# Side-chain edits in a nanobody against a SnoaL-like protein

The target was a bacterial protein containing a SnoaL-like domain. The site addressed by the binder, a nanobody, lay along the target's N-terminal helix and included a nearby loop.

Target sequence: MNTSDNKALVQHIHAELDKGNGQAFIDSLADDASWTLEGTTPWSRTYAGKEAIRDELIKPLFAQFAAPYASKTERIIAEDDRVVVLFSGDVPTKAGKRYNNRYCYVYRLEGGKVKELTEYFDTALVQQALEAPPAAAHAG

Starting nanobody: QLQLVESGGGLVQAGGSMRLSCAASGTISDLIVGWHRQAPGKQRELVAKIIFDVPIYDDSVKGRFTISRDNTKNTVYLQMNSLKVEDTAVYYCAAKALDLDDFTYWGQGTQVTVSS

Structure prediction before any mutation:
Amino acid sequence: MNTSDNKALVQHIHAELDKGNGQAFIDSLADDASWTLEGTTPWSRTYAGKEAIRDELIKPLFAQFAAPYASKTERIIAEDDRVVVLFSGDVPTKAGKRYNNRYCYVYRLEGGKVKELTEYFDTALVQQALEAPPAAAHAG
Amino acid sequence: QLQLVESGGGLVQAGGSMRLSCAASGTISDLIVGWHRQAPGKQRELVAKIIFDVPIYDDSVKGRFTISRDNTKNTVYLQMNSLKVEDTAVYYCAAKALDLDDFTYWGQGTQVTVSS
């Protein structure tokens, strides 16, 4: 796929997320995709593989939310095999906090799938609003 | 094997409108579908394509043509407004998988003639 096709794919993914449908995002991930949360928060690391992304990041994160996650896409920029999305989220947590972060997602596409995703975000808000992820066996 | 059949072509006066349809013999929801045209003596050129719900247009038709798809009917449409004599061509429906560079399924074409 060329740059404009990659941009259109990511535009579709985020249009579905903005409607509350995360399935397009999940379906777009390559089996060996990686998702890196930047920074030094308890959530910040590379989650390698679609199974780890689902089980170690998405599930435990969404388990903290008290309502459907609301997102709003603001801008999409593309060059070569990269697509950058600026967007915001908003959700109440079960702990009574508000998690309304702003994101910069950097996608790398390969063969019509997301191979890499690097996420930049407000790390102070993560520490204020989210509990740490559950400890994995032997990972702590 | 996916089959594509175009319809809706014909004769129209300049400034008029026309809607082309492309009926597919199977599921197209995960395919890139596009319209190409070939005028006499010219090479076939991409006019518009749609990737899921995101349209992409050649500059020569932006603001005048609209591509859309109905996945429940396995059909893609091209609404052509403000037609010009220069839009006269055979219009072909084409489809490809997301990971391919070239369109691999082609219809037989439908003639669009714009008269002054």

Residues are numbered sequentially along each chain, without an antibody numbering scheme. All structures and binding effects described here were computed, and none was measured.

In the starting model, the nanobody's CDR2 loop lay against the helix between target S4 and E16, while CDR3 reached target G111. Each mutant was made from the template, meaning the best design so far, and compared with it. All edits were in the nanobody.

## 1. D99N

D99 in CDR3 rested against target G111. Replacing it with asparagine was predicted to have essentially no effect on binding. N99 kept the same contact, which suggested that the negative charge mattered little here. The starting design remained the template.

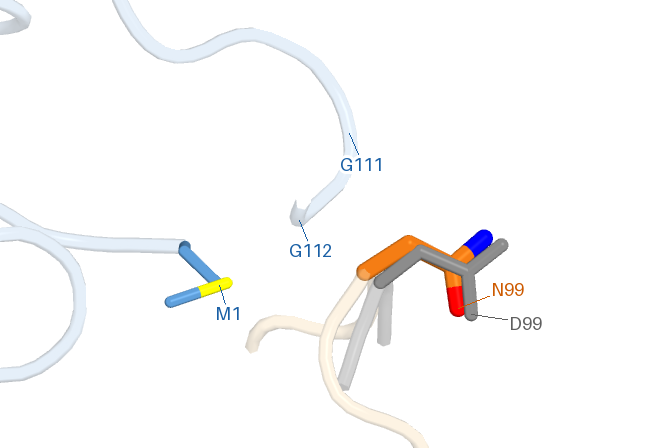
The D99N edit is shown with the old side chain in gray, the new one in orange, and target M1, G111 and G112 in blue. Throughout, dashed lines are the polar contacts of just the one model drawn; the discussion ignores those that don't recur across predictions.

## 2. D53F

D53 in CDR2 formed a hydrogen bond with target H12 and lay near the like charge of target E16. Against the template, D53F was predicted to leave the nanobody a poorer binder. The mutant could not be placed reliably on the target, so its contacts were unknown. Losing the hydrogen bond and adding a bulky ring may have outweighed any relief of charge repulsion. The edit was dropped.

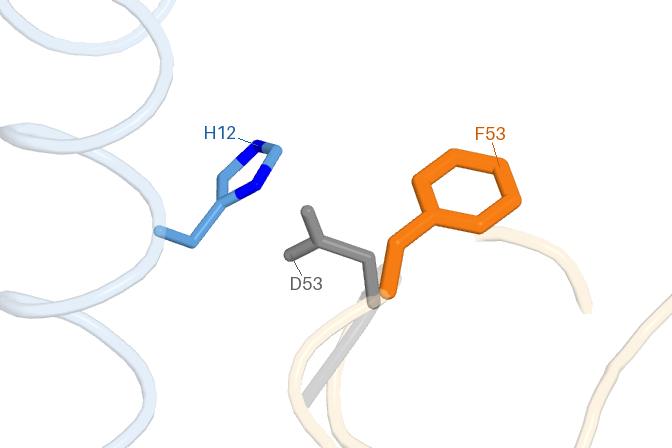
The D53F edit is shown with target H12.

## 3. I32Q

I32 in CDR1 only grazed target D5. The calculations indicated that I32Q disfavored complex formation, and they gave no dependable arrangement of the two proteins. So faint a contact hardly explained the loss, although isoleucine may have supported the neighboring loops in a way that polar glutamine could not. I32 was retained.

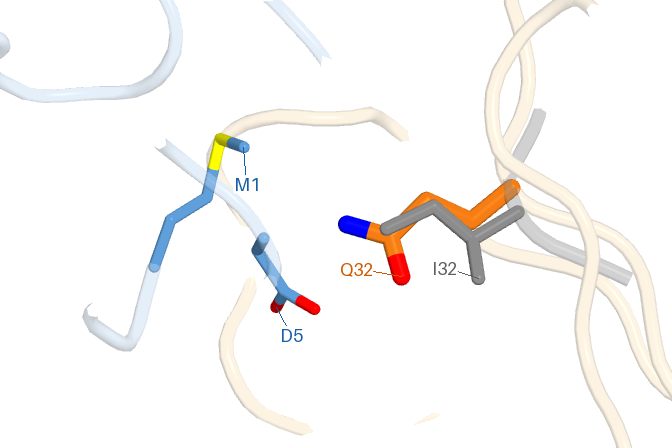
The I32Q edit is shown with target M1 and D5.

## 4. F52T

The ring of F52 in CDR2 lay against target L9 and H12. F52T had no appreciable effect on predicted binding, and the template was kept.

The nanobody nevertheless shifted, bringing T52 against target G112. V54 gained contact with target L9, I56 reached target A8, and D101 made a backbone hydrogen bond to target N2. Meanwhile, I51 left target A8, and D53 lost both its bond to target H12 and its proximity to target E16. These gains and losses appeared to cancel.

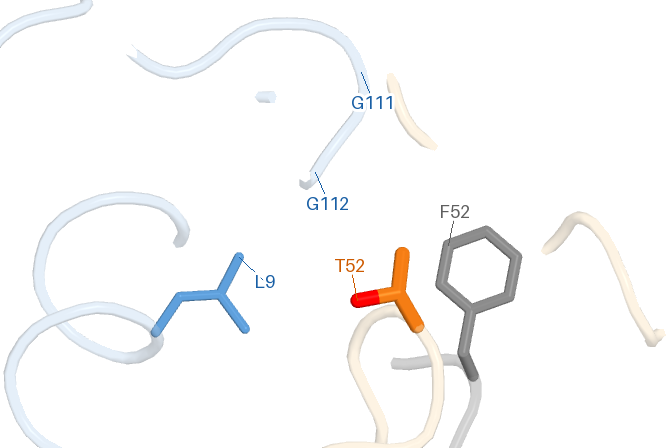
The F52T edit is shown with target L9, G111 and G112, with the old binder superimposed on the new pose.

## 5. V54F

V54 in CDR2 sat among target A8, Q11 and H12. Relative to the template, V54F was predicted to make the nanobody a much poorer binder. No trustworthy model of the complex emerged. Valine probably occupied a shallow space on the helix that could not take a phenyl ring, and it stayed in the template.

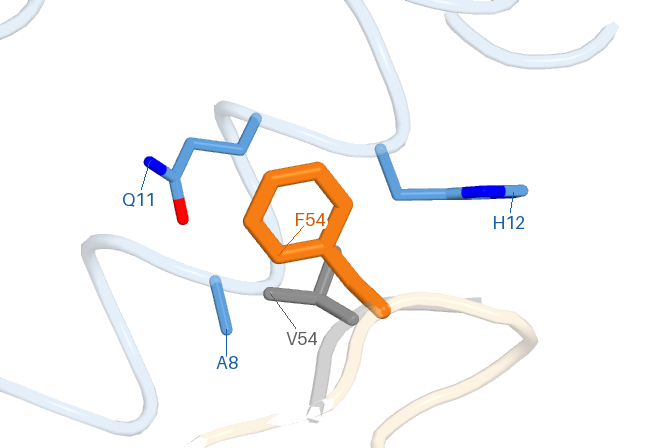
The V54F edit is shown with target A8, Q11 and H12.

## 6. I56D

I56 in CDR2 leaned on target S4. In the calculations, I56D disfavored association with the target. The mutant's position was uncertain, but the edit plausibly removed useful nonpolar packing while bringing a negative charge toward target D5. It was not carried forward.

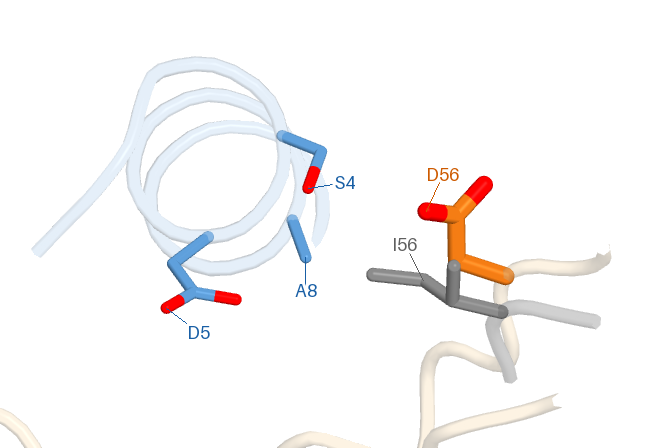
The I56D edit is shown with target S4, D5 and A8.

## 7. V54I

This edit added a single carbon to V54, the residue nestled against target A8, Q11 and H12. V54I had little or no effect on computed binding. I54 touched the same residues, and nanobody D101 gained a hydrogen bond to the backbone of target M1. The position apparently tolerated a slightly larger branched side chain, though not an aromatic ring. The template kept valine.

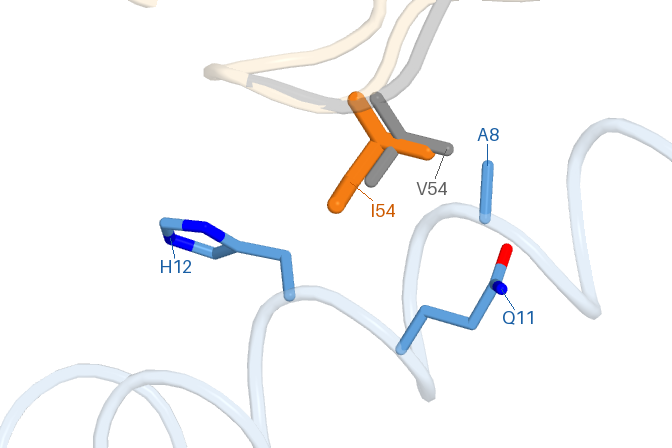
The V54I edit is shown with target A8, Q11 and H12.

## 8. F52K

Lysine replaced F52, whose ring contacted target L9 and H12. Against the template, F52K was predicted to leave the nanobody a better binder.

K52 still lay against both residues. Elsewhere, I32 settled onto target D5, and D101 formed a hydrogen bond to the backbone of target M1. Lysine can pack through its methylene groups while carrying a positive charge, which may have suited a helix bearing the acidic D5 and E16, although K52 made no salt bridge. Neither phenylalanine nor threonine offered that combination. This mutant became the template.

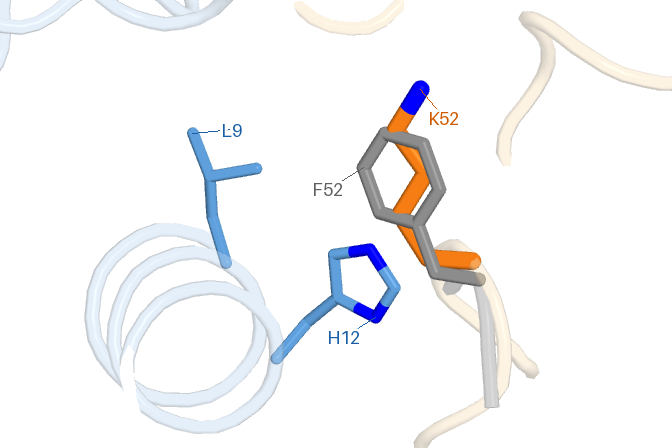
The F52K edit is shown with target L9 and H12.

## 9. I56S

In the new template, serine replaced I56, the CDR2 residue resting on target S4. The calculations indicated that I56S disfavored complex formation. S56 made no consistent contact with the target. Since neutral serine and charged aspartate both fared worse than isoleucine, lost nonpolar packing was the simplest shared explanation. I56 was retained.

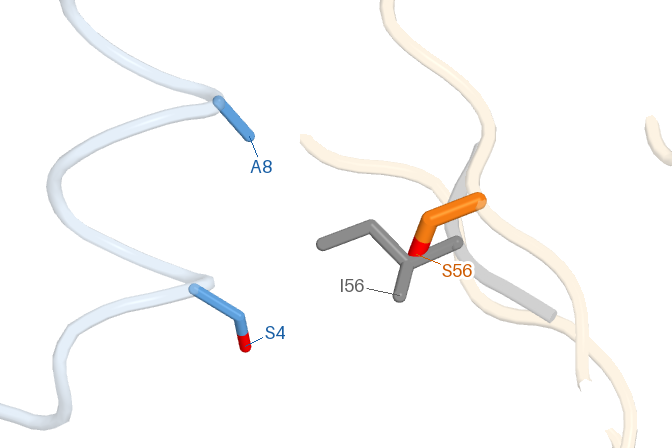
The I56S edit is shown with target S4 and A8.

## 10. I51Y

I51 in CDR2 touched target D5 and A8. I51Y was predicted to improve binding greatly.

Y51 lay across target A8 and L9, and L98 in CDR3 came into contact with target L9 and G112. The small side chain of an alanine leaves room on a helix surface, and the broad tyrosine ring probably covered this patch more fully than isoleucine had. The new CDR3 packing may also have contributed. The template now carried I51Y/F52K.

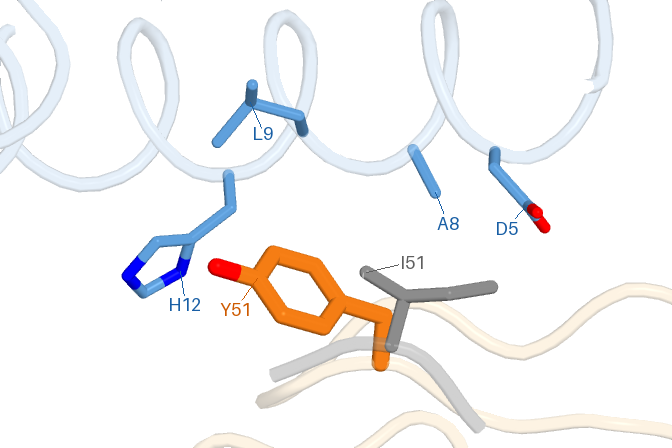
The I51Y edit is shown with target D5, A8, L9 and H12.

## 11. K49R

K49 in CDR2 formed a salt bridge with target D5 and a hydrogen bond with target S4. Compared with the template, K49R was predicted to yield a poorer binder. R49 preserved the salt bridge, but its hydrogen bond went to target N2 instead. With the charge unchanged, the larger, flat guanidinium group presumably fitted the start of the helix less well than lysine's amino group. K49 was kept.

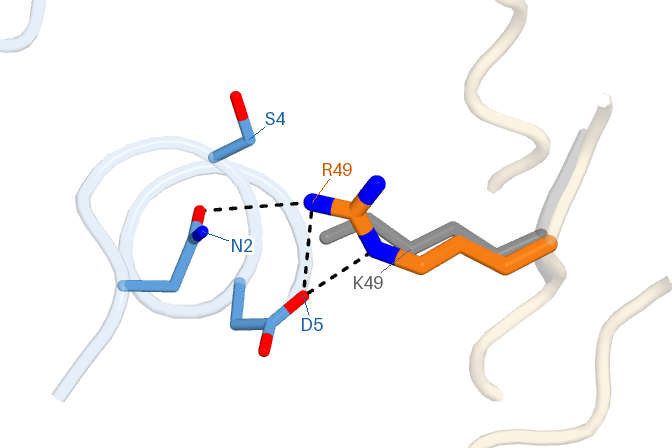
The K49R edit is shown with target N2, S4 and D5.

## 12. K52L

In this template, K52 lay against target H12. According to the calculations, K52L strongly disfavored complex formation. L52 also touched H12, so the contacts did not explain the loss. Together with the earlier edits here, the result suggested that lysine's charge or flexibility supplied something that nonpolar packing alone did not. Lysine stayed in place.

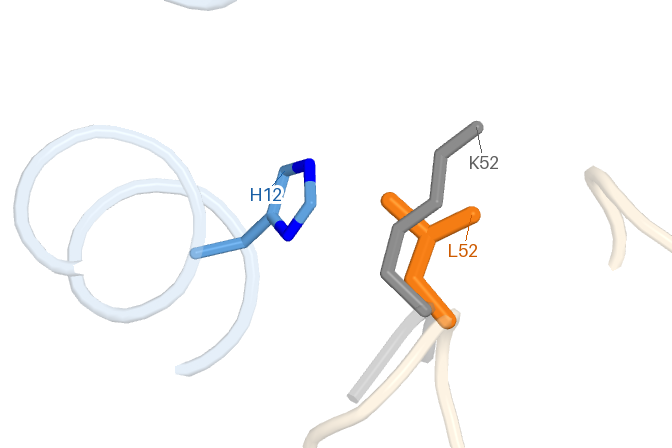
The K52L edit is shown with target H12.

## 13. Y51E

Y51 covered target A8 and L9. Exchanging it for glutamate was predicted to weaken binding severely, and the mutant had no well-defined position on the target. The edit removed an aromatic surface from a nonpolar patch and introduced an acid near target D5, either of which could have been costly. The template was unchanged.

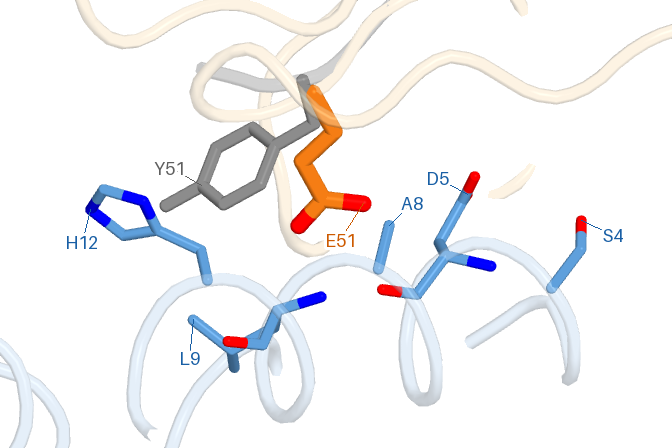
The Y51E edit is shown with target S4, D5, A8, L9 and H12, with the mutant superimposed on the template's pose.

## 14. D99G

This edit removed the side chain of D99, which rested on target G111. Against the template, D99G was predicted to make the nanobody a better binder.

G99 only brushed target G111 and G112, while nanobody D101 gained packing against target M1. Because the similarly sized asparagine had made no difference in the starting design, charge removal alone seemed an unlikely cause. Glycine's small size or backbone freedom may have let CDR3 settle more comfortably. The edit joined I51Y/F52K in the template.

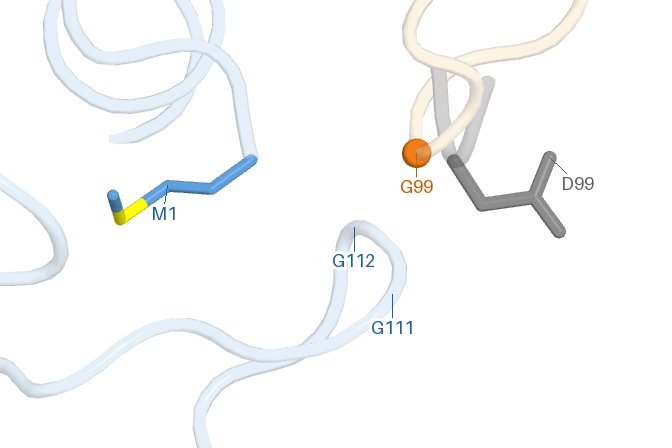
The D99G edit is shown with target M1, G111 and G112.

## 15. I32V

I32 in CDR1 was now seated against target D5. The calculations indicated that I32V was roughly neutral toward complex formation.

The shorter V32 scarcely reached D5, but nanobody L98 gained contact with it. Backbone hydrogen bonds also appeared from G99 to target D5 and from L100 to target N2. These may have offset the reduced packing, and valine, unlike glutamine, preserved a branched nonpolar side chain. The edit was not adopted.

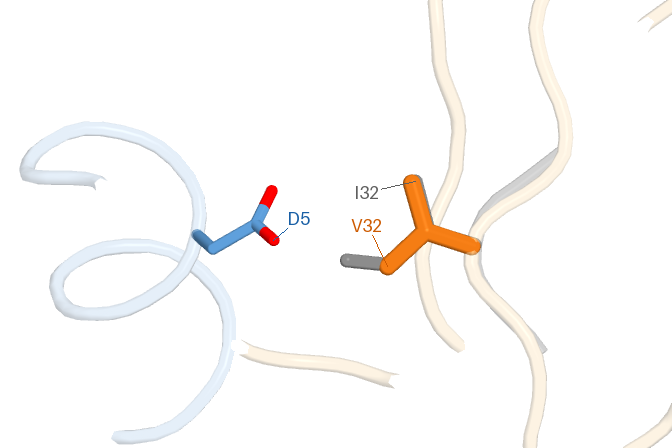
The I32V edit is shown with target D5.

## 16. K96R

K96 in CDR3 formed a salt bridge with target D5. K96R was predicted to weaken binding greatly. R96 kept the bridge and L98 gained contact with target D5, while D101 lost its packing against target M1. These modest changes did not readily account for so large a loss, although the bulkier arginine may have crowded CDR3. K96 was retained.

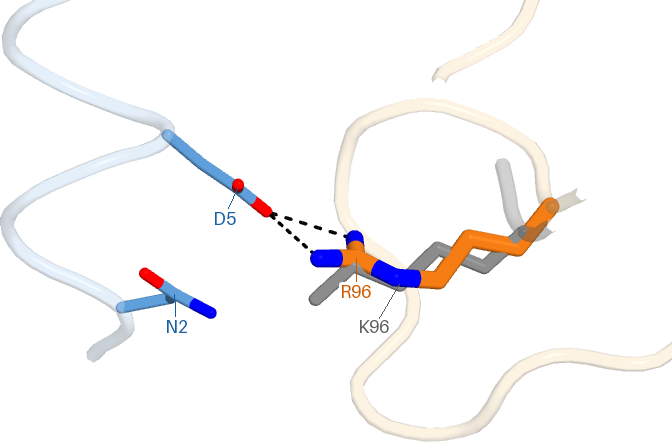
The K96R edit is shown with target N2 and D5.

## The resulting design and the target's preferences

The best design was mutant 14, which carried I51Y/F52K/D99G. It was predicted to bind far better than the starting nanobody, and its interface was modelled with confidence.

Final nanobody: QLQLVESGGGLVQAGGSMRLSCAASGTISDLIVGWHRQAPGKQRELVAKIYKDVPIYDDSVKGRFTISRDNTKNTVYLQMNSLKVEDTAVYYCAAKALGLDDFTYWGQGTQVTVSS

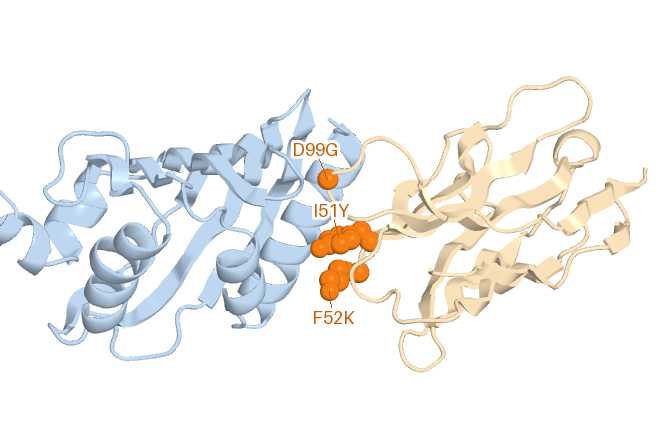
The whole final complex is shown with the target in pale blue, the nanobody in pale orange, and the side chains that differ from the start as orange spheres.

The predictions favored a binder that met target D5 with lysines at positions 49 and 96 and covered target A8, L9 and H12 with tyrosine at 51. Near target H12, they favored lysine at 52 and a hydrogen-bonding aspartate at 53. Branched nonpolar side chains suited binder positions 32, 54 and 56, with isoleucine and valine about equivalent at 32 and 54. In CDR3, glycine was preferred at 99, in a loop that placed L98 against target L9 and G112 and D101 against target M1.

The predictions argued against acids at binder positions 51 and 56, phenylalanine at 53 or 54, leucine at 52, and polar replacements at 32 or 56. They also disfavored arginine at 49 and 96, even though it preserved both the charge and the salt bridge to target D5.